# Editing an antibody Fv against Alicyclobacillus herbarius methylenetetrahydrofolate reductase

Target sequence, possibly one domain of the enzyme: MLHFDKAIDRLRRKLDAGADFVMTQPMFDSRMFERIARATEAFGVPVSVGVMPLTSARNAQFLHNDVPGIRIPEHVQERMNAAPPEAAADDEGLRIAEALTAEALLHFNGIYLITPFLRYELTIQLTEFIRAAEGARRRA

Starting Fv: VH: QVQLVESGGGLVKPGGSLRLSCAASGFIFLLYEMTWIRQAPGQGLEWVSYISGLGLKTYYADSVKGRFTISRDNAKNSLFLQMNSLRVEDTAVYYCARLDVFRSLDVWGQGTTVTVSS VL: DIQMTQSPSSLSASVGDRVTITCRASQSFSSVLNWYQQKPGKAPKLLIYAAKSLQSGVPSRFSGSGSGTDFTLTISSLQPEDFATYYCQQEGYNPRLTFGQGTRLEIK

The site is largely helical. A charged patch includes E78, R79, D91, E92 and R95, with H75 nearby, while A99, L100, A102, F129, A132, A133 and A136 offer a nonpolar surface bordered by E128 and R137.

Binder residues carry HC or LC for the heavy or light chain, and unprefixed residues are the target's. Numbering is sequential along each chain. All structures and binding effects are computed, and none of these antibodies has been made or assayed.

Round 1. The starting Fv, the first working design, receives HC L54I/LC P95K. HC L54 rests on F129, and LC P95 on R95. Predicted affinity falls sharply, and no reliable bound pose emerges. A lysine beside R95 may be repelled, though the altered branching at HC 54 could also contribute.

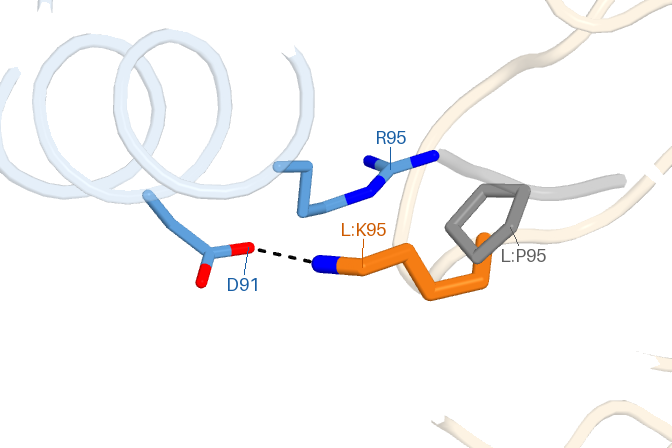
LC P95K near target D91 and R95, with the old side chain gray, the new one orange and target residues blue. Each close-up shows one of several predicted models, with close polar atoms joined by dashes; the text goes by what most predictions agree on, which may be fewer bonds.

Round 2. HC L30V/HC L54Y/LC S30N replaces a leucine against A132 and A136, the leucine on F129, and a serine that grazes E78. By the model, this variant is far less likely to bind, and its placement is uncertain. Valine may fall short of the alanines, or tyrosine may crowd F129.

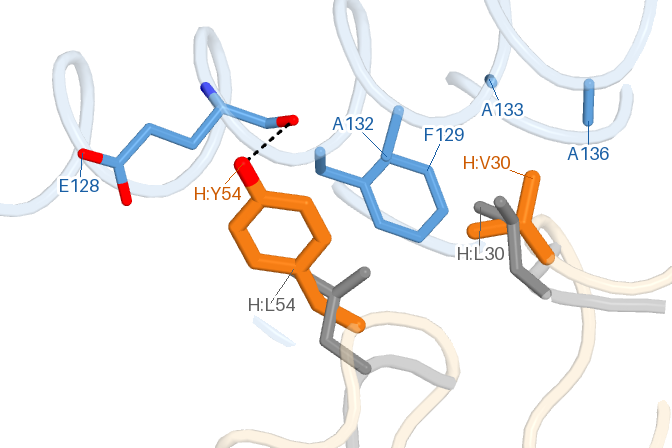
HC L54Y and HC L30V with target E128, F129, A132, A133 and A136.

Round 3. In HC L31I/HC F102I, the original leucine contacts A102, L105, F129 and A133, and the phenylalanine lies against R31 and H75. Predicted affinity falls steeply, leaving no dependable complex to inspect. Both replacements are hydrophobic, which suggests a problem of shape at one or both positions.

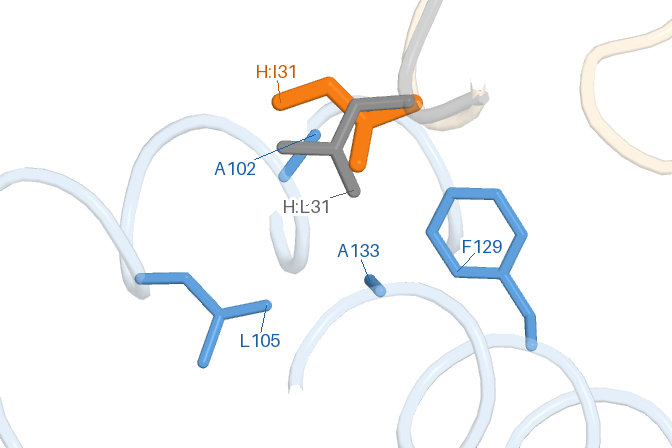
HC L31I among target A102, L105, F129 and A133.

Round 4. HC E33A/LC S30Y/LC E91D changes the serine near E78 and both glutamates that form salt bridges with R95. LC E91 also pairs with R79. Binding becomes much less likely in the model, which cannot settle on a pose. Removing one carboxylate and shortening the reach of the other probably leaves these arginines poorly paired.

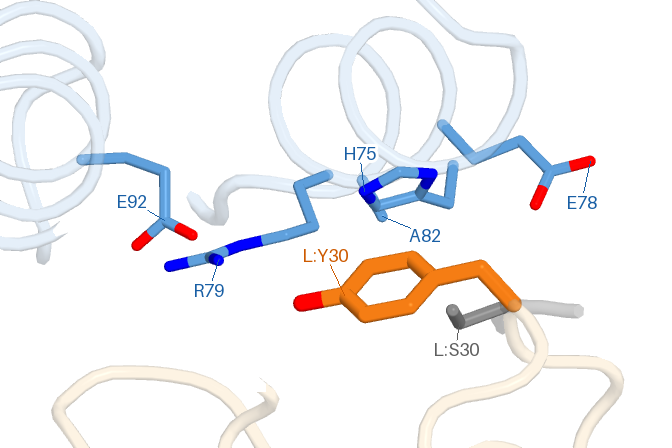
LC S30Y with target H75, E78, R79, A82 and E92.

Round 5. The edits are HC L30V/HC Y50R/LC E91F/LC Y93K. In order, the old residues contact A132 and A136; R95; R79 and R95; and A83, P84 and A88. Predicted affinity falls far below that of the starting Fv, and the pose is unresolved. Losing an acid while adding positive charge near the target's arginines is a plausible cause.

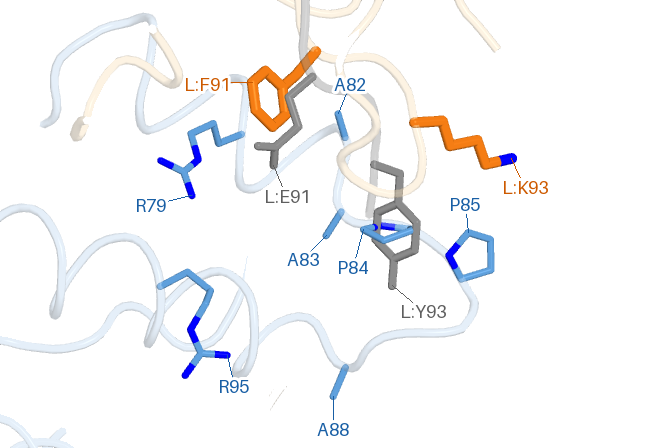
LC Y93K and LC E91F with target R79, A83, P84, A88 and R95.

Round 6. HC L31V/HC L56R shortens the leucine on A102, L105, F129 and A133 and replaces another that has no persistent target contact. Predicted affinity rises, and both edits enter the working design. HC V31 keeps all those partners except L105, HC R56 forms a salt bridge with E128, and HC I28 loses its contact with A136. The new charge pair may explain the gain, but its effect cannot be separated from the valine's.

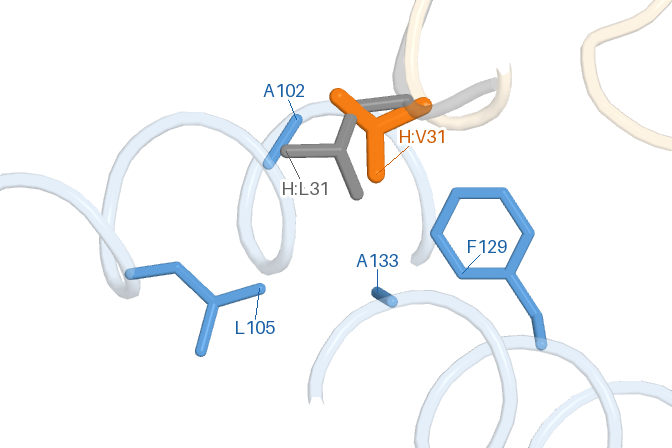
HC L31V among target A102, L105, F129 and A133.

Round 7. Next comes HC F102Y/HC R103E/LC S30I/LC S31G. HC F102 touches R31 and H75, while HC R103 pairs with E92 but lies against the like-charged R79 and R95. LC S30 grazes E78, and LC S31 hydrogen-bonds to it. The model makes this variant much less likely to bind. HC Y102 retains only H75, HC E103 pairs with R79 but sits near E92, and LC I30 still only grazes E78. LC G31 loses the hydrogen bonds. Charge reversal at HC 103 seems to trade one repulsion for another, and the looser hold on E78 may add a cost.

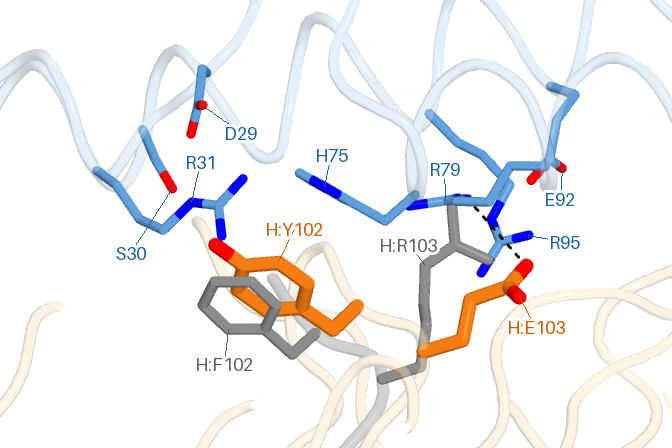
HC R103E and HC F102Y with target R31, H75, R79, E92 and R95.

Round 8. HC V101I/HC R103L/LC V32L enlarges the valines on A99 and H75, respectively, and replaces the arginine among R79, E92 and R95. The result is more likely to bind, by the model, and becomes the working design. HC I101 spans H75, A99 and L100 and makes a backbone hydrogen bond to R79. HC L103 rests on R79, and LC L32 reaches H75, E78 and R79. Broader packing and relief of arginine repulsion apparently outweigh the loss of the E92 salt bridge and an LC S31 hydrogen bond, as well as a new closeness of LC E91 to E92.

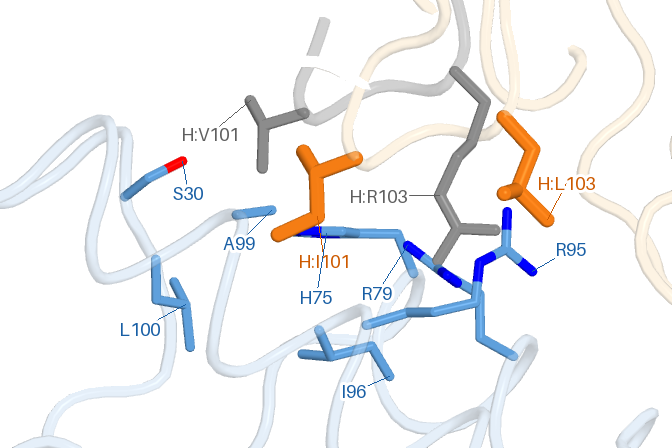
HC V101I and HC R103L with target H75, R79, R95, A99 and L100.

Round 9. The edits are HC T58I/HC D100N/LC F29R/LC P95A. The threonine has no stable contact, the aspartate skims R79, the phenylalanine meets A82, and the proline lies on R95. Predicted affinity rises, and all four are carried forward. LC R29 still meets A82, LC A95 only brushes R95, and neither heavy-chain edit adds a contact. These contacts do not explain the gain.

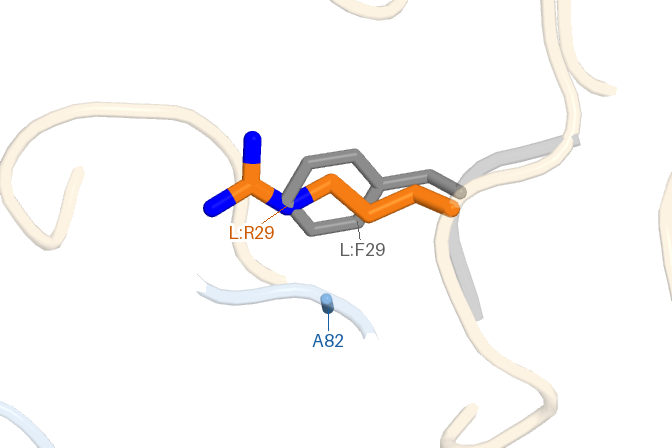
LC F29R beside target A82.

Round 10. HC I28V/HC L103W trims the isoleucine on R137 and enlarges the leucine on R79. Predicted affinity falls, so the working design stands. HC V28 makes only glancing contact with A133, A136 and R137, while HC W103 stays on R79 without finding another partner. Thinner packing at HC 28 or unproductive bulk at HC 103 could be responsible.

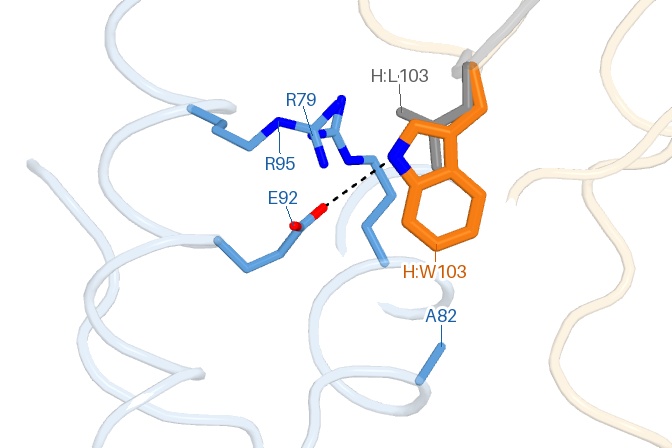
HC L103W with target R79, A82, E92 and R95.

Round 11. HC V31L/HC R56S/HC L103R alters the valine on A102, F129 and A133, the arginine paired with E128, and the leucine on R79. A large fall in predicted affinity follows. HC L31 misses F129, HC S56 loses the salt bridge, and HC R103 regains E92 along with its like-charged neighbors. Some contacts appear elsewhere, but HC I101 lets go of H75 and R79, and LC L32 of E78. This fits the explanations offered for rounds 6 and 8 without isolating any edit.

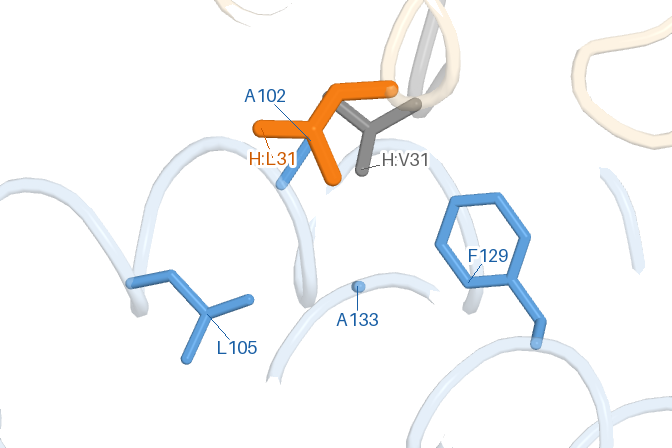
HC V31L among target A102, L105, F129 and A133.

Round 12. In HC L30F/HC F102N/LC S31T, the outgoing leucine covers A132, A133 and A136, the phenylalanine touches H75, and the serine has a backbone hydrogen bond to E78. By the model, binding is far less likely. HC F30 adds F129 and LC T31 touches and hydrogen-bonds to E78, but HC N102 scarcely reaches H75. HC I101 also loses H75, HC V31 loses A133, and LC L32 loses E78. Weakened packing around H75 may outweigh the additions.

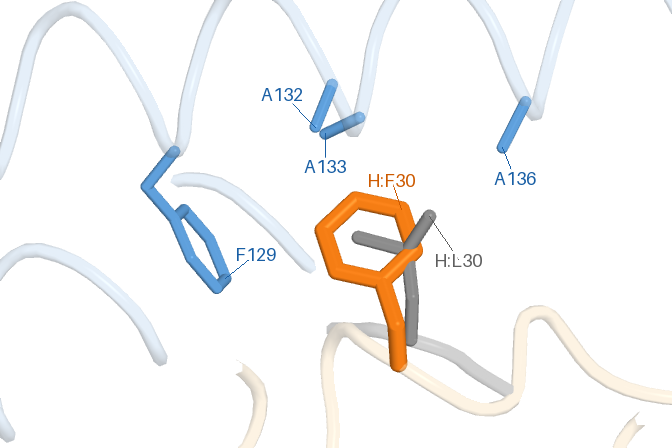
HC L30F with target F129, A132, A133 and A136.

Round 13. HC I28V/HC E33Y/HC R56Q/LC S31L replaces, in order, the isoleucine on R137, the salt-bridge partners of R95 and E128, and the serine bonded to E78. Predicted affinity falls greatly. HC Y33 lies against R95 and hydrogen-bonds to E98, but the other new residues only skim the target, and LC L32 loses E78. Giving up both charge pairs is a likely contributor.

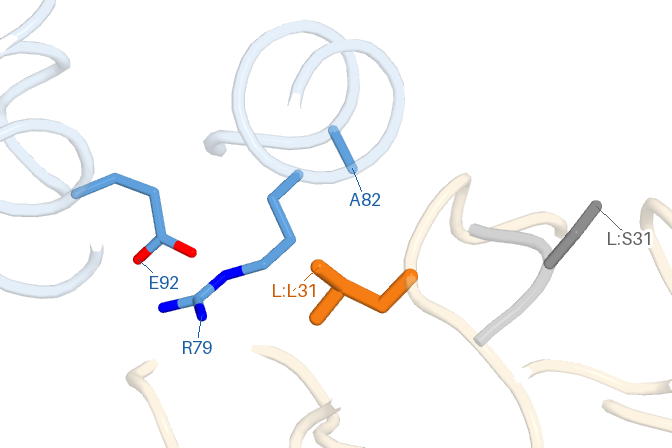
LC S31L near target R79, A82 and E92, with the old binder superimposed on the new pose.

Round 14. HC Y50L/HC I101Y changes a tyrosine that now just brushes R95 and the isoleucine engaging H75, R79, A99 and L100. Predicted affinity is essentially unchanged, and the working design is retained. HC L50 still brushes R95. HC Y101 keeps the isoleucine's packing, adds target S30 and hydrogen-bonds to the backbone of target F28, but loses the bond to R79. HC E33 and HC K57 gain packing while HC F102 and LC L32 lose some, so the changes may roughly cancel.

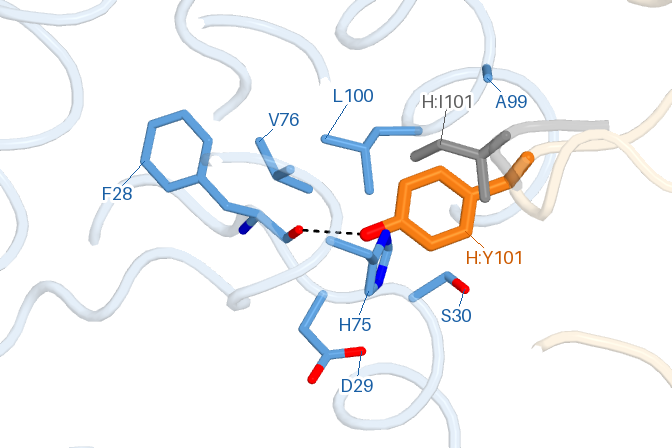
HC I101Y with target F28, S30, H75, A99 and L100.

Round 15. HC I28E/LC S31H replaces the isoleucine against R137 and the serine with a backbone hydrogen bond to E78. The variant is much less likely to bind, by the model. HC E28 touches R137 without forming a salt bridge, LC H31 adds packing and hydrogen bonding to E78, and HC V31 loses A133. The contacts explain little of so large a fall, although an unpaired carboxylate could be costly.

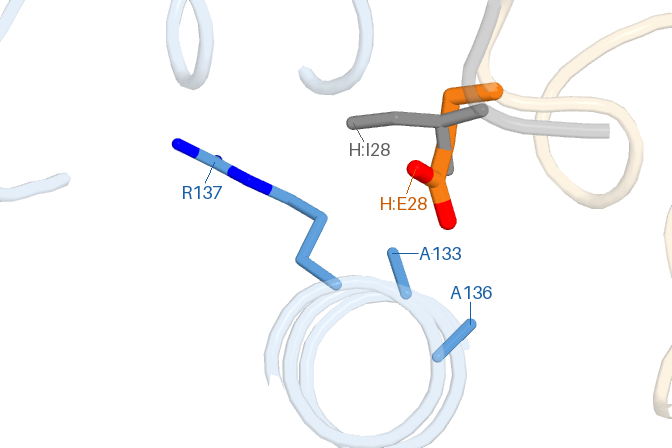
HC I28E with target A133, A136 and R137.

The best design is that of round 9, with predicted affinity far above the starting Fv's and a confidently modelled interface. It carries HC L31V/L56R/T58I/D100N/V101I/R103L and LC F29R/V32L/P95A.

Final Fv: VH: QVQLVESGGGLVKPGGSLRLSCAASGFIFLVYEMTWIRQAPGQGLEWVSYISGLGRKIYYADSVKGRFTISRDNAKNSLFLQMNSLRVEDTAVYYCARLNIFLSLDVWGQGTTVTVSS VL: DIQMTQSPSSLSASVGDRVTITCRASQSRSSLLNWYQQKPGKAPKLLIYAAKSLQSGVPSRFSGSGSGTDFTLTISSLQPEDFATYYCQQEGYNARLTFGQGTRLEIK

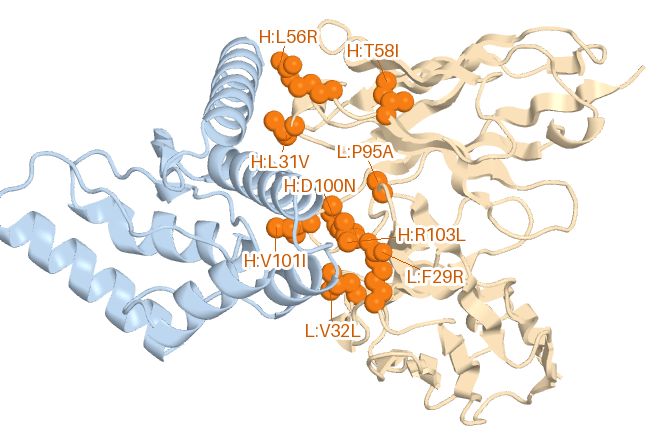
The final complex, with the target pale blue, the binder pale orange and side chains that differ from the start shown as orange spheres.

Every round combines edits, so preferences at single positions are inferences. The predictions favor aliphatic side chains at HC 28, 30, 31 and 54 over the surface running from A102 and F129 to R137. Around H75, R79, A99 and L100, they favor hydrophobic packing by HC I101, HC F102, HC L103 and LC L32, with tyrosine apparently tolerated at HC 101. Charges are favored where they have a complementary partner: HC E33 and LC E91 with R95, HC K57 with D91, and HC R56 with E128. At HC 103, which faces both positive and negative residues, a medium-sized neutral side chain appears preferable to either charge or to tryptophan. The predictions argue against removing the acids that face R95, giving up phenylalanine at HC 102, or replacing LC S31 beside E78, even when the replacement makes more contact.